Redesigning a small helical binder for CheW

CheW is an adaptor protein that couples chemotaxis receptors to their signaling kinase. The target here was a CheW sequence from Euryarchaeota, possibly a single domain, and the site lay mostly on beta strands, with a short helical patch and a few loop residues alongside.

Target sequence: MTENDTQVIEFELNDKRYCVDLNYVAEIVDKGDLTQIPNTPSHIEGVMDLRGETTTIINPKIVFDLQNNTDGKRIIVFEGANQDSDDNIGWIVDEVHQVRQITEQEVDDPIKTENVKGVIKEDGDFVIWVEPPEVHSNQK

Starting 65-residue minibinder: MESLREIFEKIMNYALENPDPKKEDADYAFRLLKEAYKAGEISNEDLRRYARIIFRKLRELEAAQ

The two are predicted to dock like this:
């Protein structure tokens, strides 16, 4: 039996690498035409129709308090974004690179915050392992 | 009868051989890949290999604009 800890999807925000558990991700799609909704919080980029269902698109650069200096090109759509039949939730990101495996040995002693599960060191760089609050924390 | 892995492999082969690919083909392929993986029909190594091919295809389609 192959021992594997976690499969994650690696993506990019502002030339920095992030990853999120594959278990949270339903699909990866290209940015389509977004319908912008007036008077929504700044982290809401808009809504997108995916096969007849509305998906609310969130900009994680705003959520993580990063500079918002490039337009995103890919949408990560999350599973379980609603309890029963609310709209789906997705993140607009700059690029999606790969699925990779993370083992416990790769994770440094992390600075844990509500959205950061850990940091993976990678040859003079790092990948920040995040958890989407919209999917996991059920933010009420 | 036909497993999720078998269905995924057919879609993946079609998407790779299509001379005029569409973004929807790659999107669908990843969704099927994930479903087959959750069902235990795709190994961890094959998940990463197929995903790399799909994501490369998405980048190629974007660059063609």
């Amino acid at each position: 039996m192959t021992e594997n800890d976690t499969q994650v999807i690696e993506f990019e925000l502002n030339d920095k690498r992030y990853c999120v558990d594959l278990n949270y991700v339903a699909e990866i799609v290209d940015k389509g035409d977004l319908t912008q909704i007036p008077n929504t919080p700044s982290h809401i980029e808009g809504v997108m129709d995916l096969r007849g269902e509305t998906t609310t698109i969130i900009n994680p650069k705003i959520v993580f308090d990063l500079q918002n200096n490039t337009d995103g090109k890919r949408i990560i759509v999350f599973e379980g974004a609603n309890q029963d039949s609310d709209d789906n939730i997705g993140w607009i990101v700059d690029e999606v690179h790969q699925v990779r495996q993370i083992t416990e040995q790769e994770v440094d002693d992390p600075i844990k915050t509500e959205n950061v599960k850990g940091v993976i060191k990678e040859d003079g760089d790092f990948v920040i392992w995040v958890e989407p609050p919209e999917v996991h924390s059920n933010q009420k | 009868m036909e497993s999720l892995r078998e269905i995924f492999e057919k879609i993946m082969n079609y998407a790779l051989e299509n001379p005029d690919p569409k973004k929807e083909d790659a999107d669908y392929a990843f969704r099927l890949l994930k479903e087959a993986y959750k069902a235990g029909e795709i190994s961890n190594e094959d998940l990463r290999r197929y995903a790399r091919i799909i994501f490369r295809k998405l980048r190629e389609l974007e660059a063609a604009q």

The binder met CheW with its second and third helices. A script chose the changes, and each candidate was built on and compared with the best design so far, called the template. All structures and binding outcomes here were computed, not measured.

The first candidate changed R to L at both positions 48 and 59. R48 had hydrogen bonded to the target's Q7 and Q101 and lain along V99 to Q101, while R59 had touched the target's E95 and bonded to the V96 backbone. The result was a predicted loss, and the model could not place the binder reliably. Leucine side chains cannot hydrogen bond, a plausible cause, though either change could have been responsible.

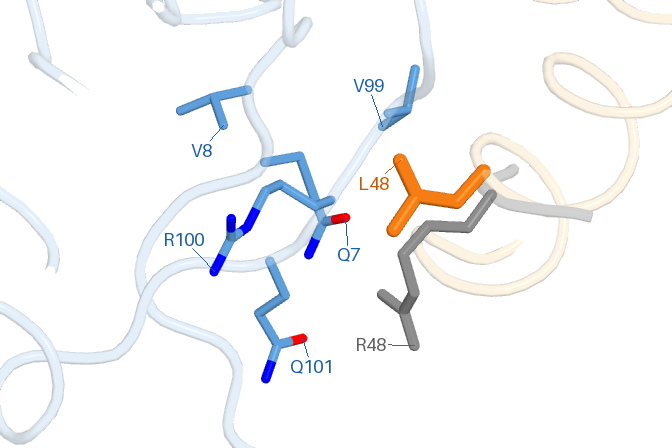
R to L at position 48, overlaid on the earlier pose near CheW's Q7 and V99 to Q101, with the old side chain gray, the new one orange and target residues blue. Throughout, dashed lines are the polar contacts of just the one model drawn; the discussion ignores those that don't recur across predictions.

Next came D to F at position 27, in the second helix, where the aspartate had touched only the target's V29. This brought a large predicted gain and became the template. The ring lay against CheW's I28, V29, D30 and R74, and the binder's F30 now reached V99, although R59 lost its backbone bond. The phenylalanine probably helped by covering more surface and removing a negative charge near the target's D30.

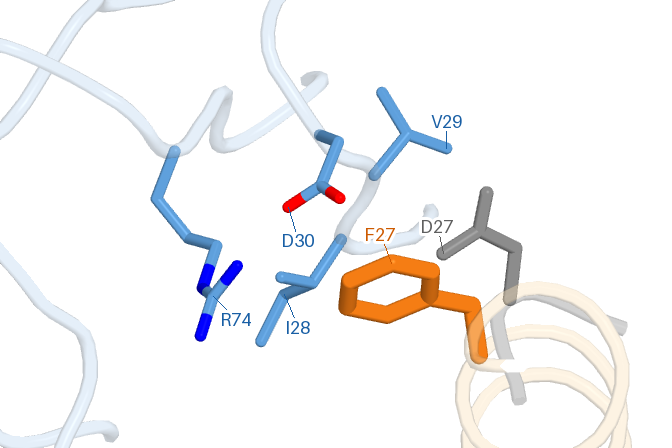
D to F at position 27, with CheW's I28, V29, D30 and R74.

The third candidate changed L to N at position 58, in the third helix, where leucine had rested against the target's R74. It was less likely to bind, by the model. Asparagine only grazed R74, suggesting that a nonpolar side chain better suited the arginine's carbon stem.

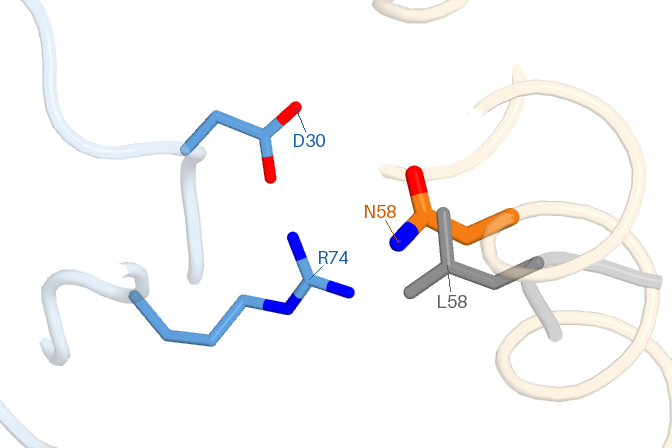
L to N at position 58, with CheW's D30 and R74.

F to Y at position 27 added a hydroxyl to the ring that covered the target's I28 to D30 and R74. The prediction was essentially unchanged, so phenylalanine stayed. Tyrosine kept the packing on I28 to D30 and hydrogen bonded to D30 and R74. Those bonds may only have repaid the cost of taking polar groups out of water.

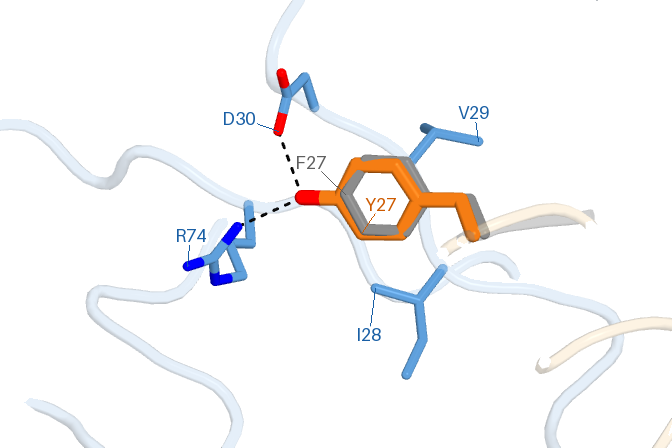
F to Y at position 27, with CheW's I28, V29, D30 and R74.

K to D at position 34 reversed a charge in the second helix. The lysine had lain across the target's L22, V25 and A26 and formed a salt bridge with E79. A large predicted loss followed, with no dependable bound structure. Aspartate was presumably too short to cover that patch, and its charge would oppose E79.

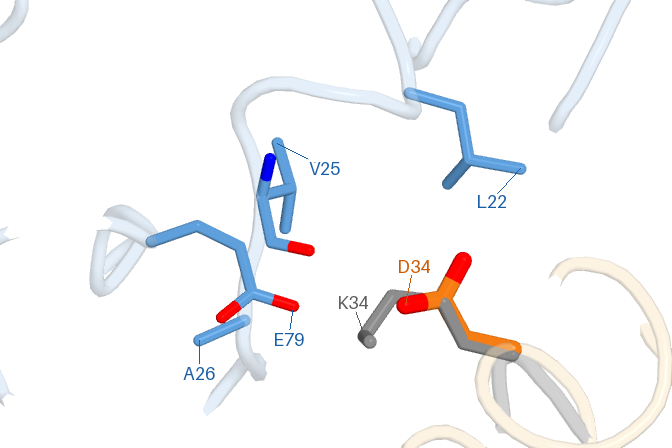
K to D at position 34, overlaid on the earlier pose near CheW's L22, V25, A26 and E79.

Another candidate combined F to D at position 30 with R to S at position 48. F30 had sat on the target's I9, I28 and V99, and R48 had bonded to Q7 and Q101. By the model, this design was much less likely to bind, and its placement was uncertain. A charge on a hydrophobic patch could explain that, as could serine's short reach, and the pairing left the two inseparable.

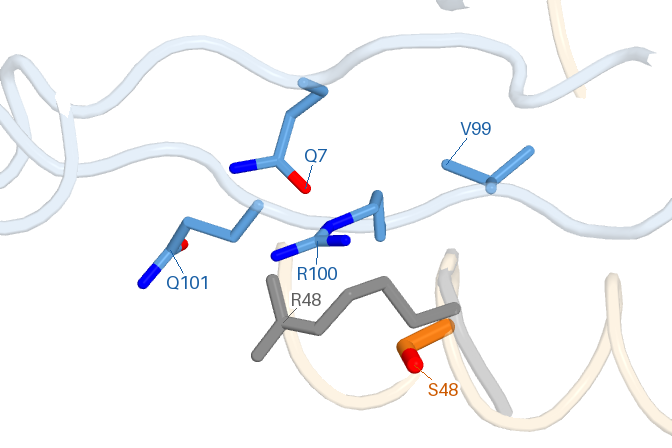
R to S at position 48, overlaid on the earlier pose near CheW's Q7 and V99 to Q101.

Y to W at position 37 enlarged a ring late in the second helix that had leaned on the target's Q7 and L22. It gave a predicted gain and was carried into the template. Tryptophan kept those neighbors and also reached CheW's N23, so its broader face probably covered more of the helical patch.

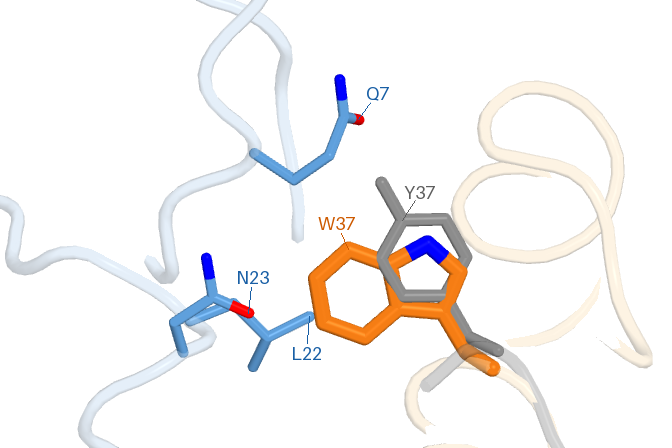
Y to W at position 37, with CheW's Q7, L22 and N23.

The next change was K to H at position 23. This lysine had formed a salt bridge with the target's D30, while also lying near the positive R74. The model rated the candidate less likely to bind. Histidine touched and hydrogen bonded to D30, and the binder's L58 took up contact with R74 as F27 lost it. A mostly neutral histidine was probably a poor substitute for a full charge beside D30.

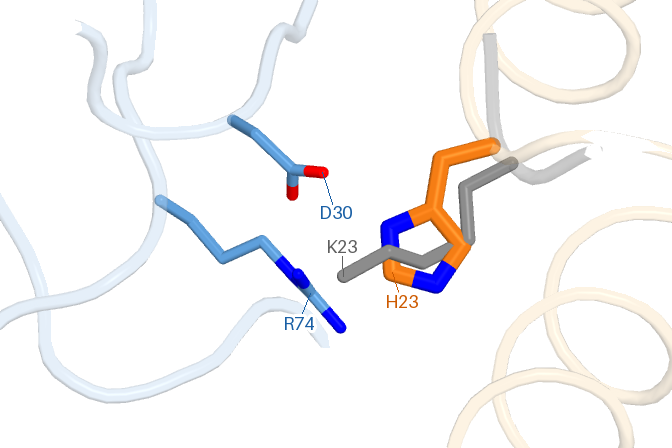
K to H at position 23, with CheW's D30 and R74.

F to V at position 27 was then paired with R to W at position 31. F27 had spanned the target's I28 to D30 and R74, and R31 had formed a salt bridge with the target's E27, close to R51. Together they produced a large predicted loss. Valine touched only V29, and tryptophan rested on E27 with no charge to offer. The earlier gain from a ring at 27 made valine a likely culprit, but the lost salt bridge may also have mattered.

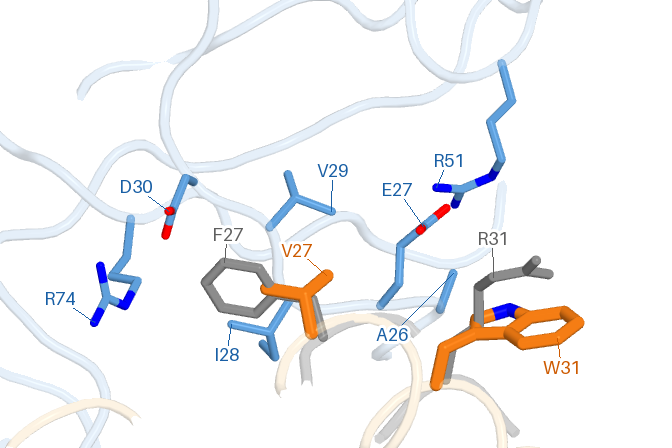
F to V at position 27 and R to W at position 31, with CheW's A26 to D30, R51 and R74.

E to D at position 62 shortened an acid near the end of the third helix. The glutamate had formed salt bridges with the target's K73 and R74, with the acidic D30 and E95 nearby. Predicted binding held about level, and the template kept glutamate. Aspartate preserved the salt bridges, which suggested that charge mattered more than length here.

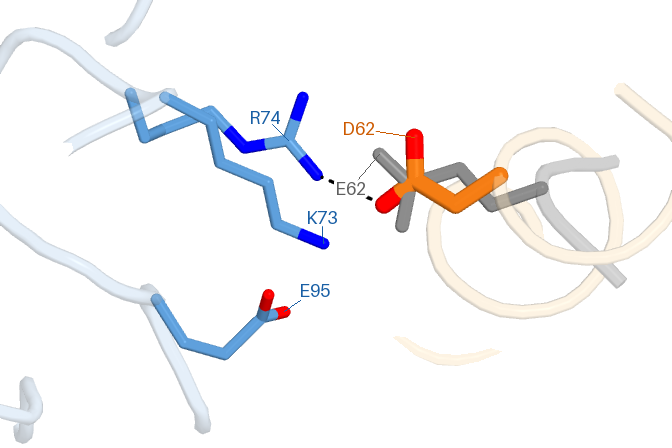
E to D at position 62, with CheW's K73, R74 and E95.

A to H at position 51 replaced a small third-helix side chain that had sat against the target's V99. The predicted loss was large. Histidine hydrogen bonded to the backbone of CheW's H97 and V99 and touched Q98, but the binder's F30 lost V99 and its F55 lost Q98. The ring seemed to crowd a snug spot, costing its neighbors more than its own bonds returned.

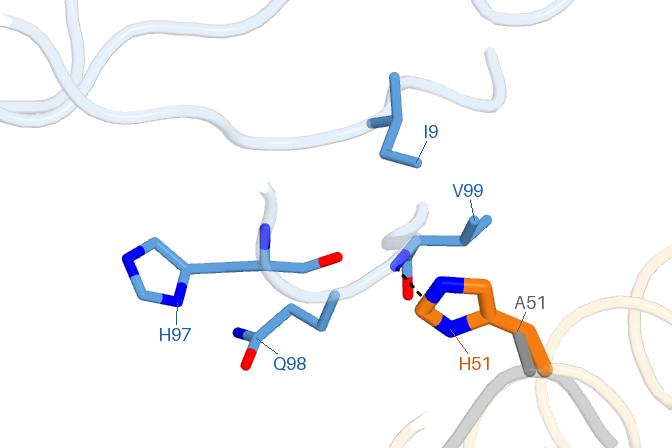
A to H at position 51, with CheW's I9 and H97 to V99.

The following candidate changed L to A at position 47 and R to V at position 48. L47 had nestled among the target's Q7, L22 and V99, beside R48 with its bonds to Q7 and Q101. It came out less likely to bind, by the model. Alanine made no lasting contact, valine kept only V99 and R100, and the binder's F30 shifted from I9 and V99 toward E27. Both shorter side chains gave up contacts, so either may have loosened the fit.

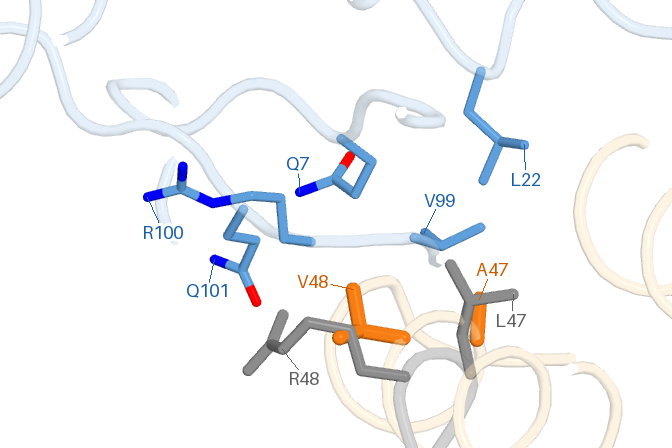
L to A at position 47 and R to V at position 48, with CheW's Q7, L22 and V99 to Q101.

F to L at position 55 removed a ring that had lain on the target's V96 and Q98. The model saw no real difference, and the change was not kept. Leucine touched the same residues, and the binder's R59 picked up a bond to the H97 backbone. A sizable hydrophobic side chain was apparently enough.

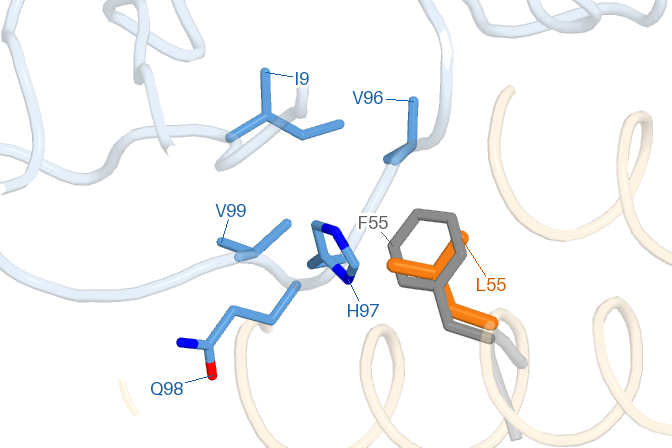
F to L at position 55, with CheW's I9 and V96 to V99.

L to K at position 47 put a charge where leucine had contacted the target's Q7, L22 and V99. This candidate was far less likely to bind, by the model, which found no convincing way to seat it. Burying a charged amine between L22 and V99 was the probable problem.

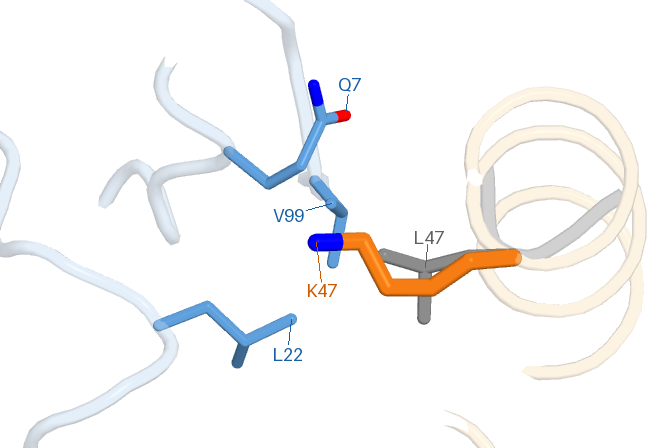
L to K at position 47, overlaid on the earlier pose near CheW's Q7, L22 and V99.

R to Q at position 59 altered a residue that by now only brushed the target's H97. The prediction stayed about the same, as did the template. Glutamine made no persistent contact, implying that the arginine had contributed little in this version of the binder.

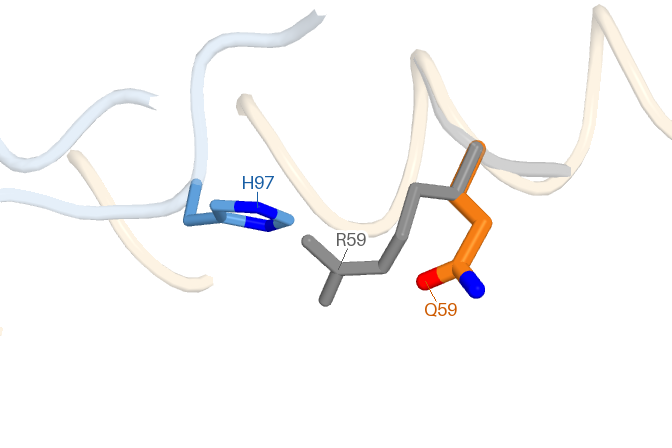
R to Q at position 59, with CheW's H97.

F to Y at position 30 added a hydroxyl to the ring seated on the target's I9, I28 and V99. The outcome was a large predicted loss. Tyrosine kept I28 but left I9 and V99 for CheW's E27. The same substitution had been tolerated at position 27, where polar partners were at hand, but this hydrophobic patch probably had no place for a hydroxyl.

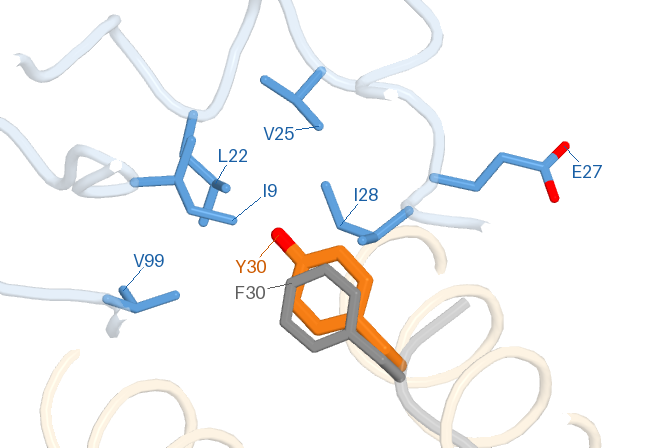
F to Y at position 30, with CheW's I9, E27, I28 and V99 among the surrounding residues.

R to L at position 59 came next, together with E to M at position 62. R59 had been just within reach of the target's H97, and E62 had paired with K73 and R74. By the model, binding became much less likely. Leucine grazed E95, and methionine touched K73 and R74 without salt bridges. Since glutamine at 59 and aspartate at 62 had each been tolerated, the missing negative charge was the likelier cause, though leucine was never tested alone.

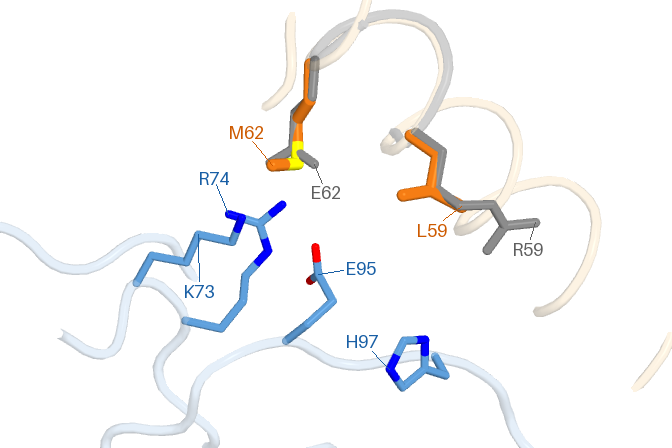
R to L at position 59 and E to M at position 62, with CheW's K73, R74, E95 and H97.

Another candidate changed I to Q at position 11, in the first helix, and E to K at position 35, in the second. Neither original residue had been in regular contact with CheW. The pair yielded a predicted gain and became the template. The new residues also stayed off the target, although the binder's K34 gained a hydrogen bond to the L22 backbone. Lysine may have been more welcome than glutamate in the vicinity of the target's E79, but the contacts did not clearly explain the gain or assign it to either change.

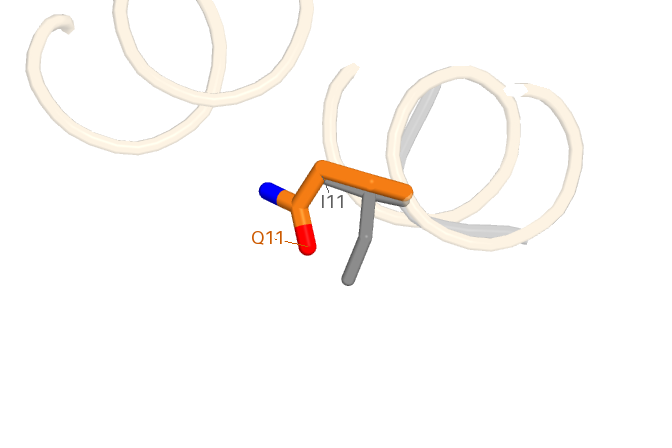
I to Q at position 11, with no target residue near enough to be drawn.

That design was the best overall, carrying Q11, F27, K35 and W37. It was far more likely to bind than the starting design, by the model, and its interface was confidently predicted.

Final sequence: MESLREIFEKQMNYALENPDPKKEDAFYAFRLLKKAWKAGEISNEDLRRYARIIFRKLRELEAAQ

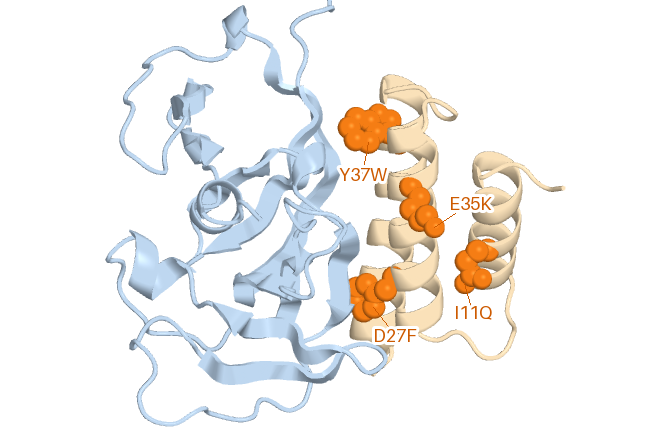
The final complex, with CheW in pale blue, the binder in pale orange and the side chains that differ from the start as orange spheres.

For this face of CheW, the predictions favored a hydrophobic center: binder F30 on the target's I9, I28 and V99, L47 between L22 and V99, and a small residue at 51 against V99. Around it they favored phenylalanine or tyrosine at 27 over the target's I28 to D30, tryptophan at 37 over Q7, L22 and N23, and phenylalanine or leucine at 55. Leucine suited 58 better than asparagine.

At the rim they favored matched charges: binder K23 for the target's D30, K34 for E79, and an acid at 62 for K73 and R74. R31 and R48 looked worth keeping, though both were only replaced alongside other changes, while 59 tolerated glutamine. The changes to avoid, by the model, were a hydroxyl at 30, a charge like lysine's at 47, a bulky ring at 51 and an acid at 34. New hydrogen bonds brought no predicted benefit when they came at the cost of central packing or a salt bridge.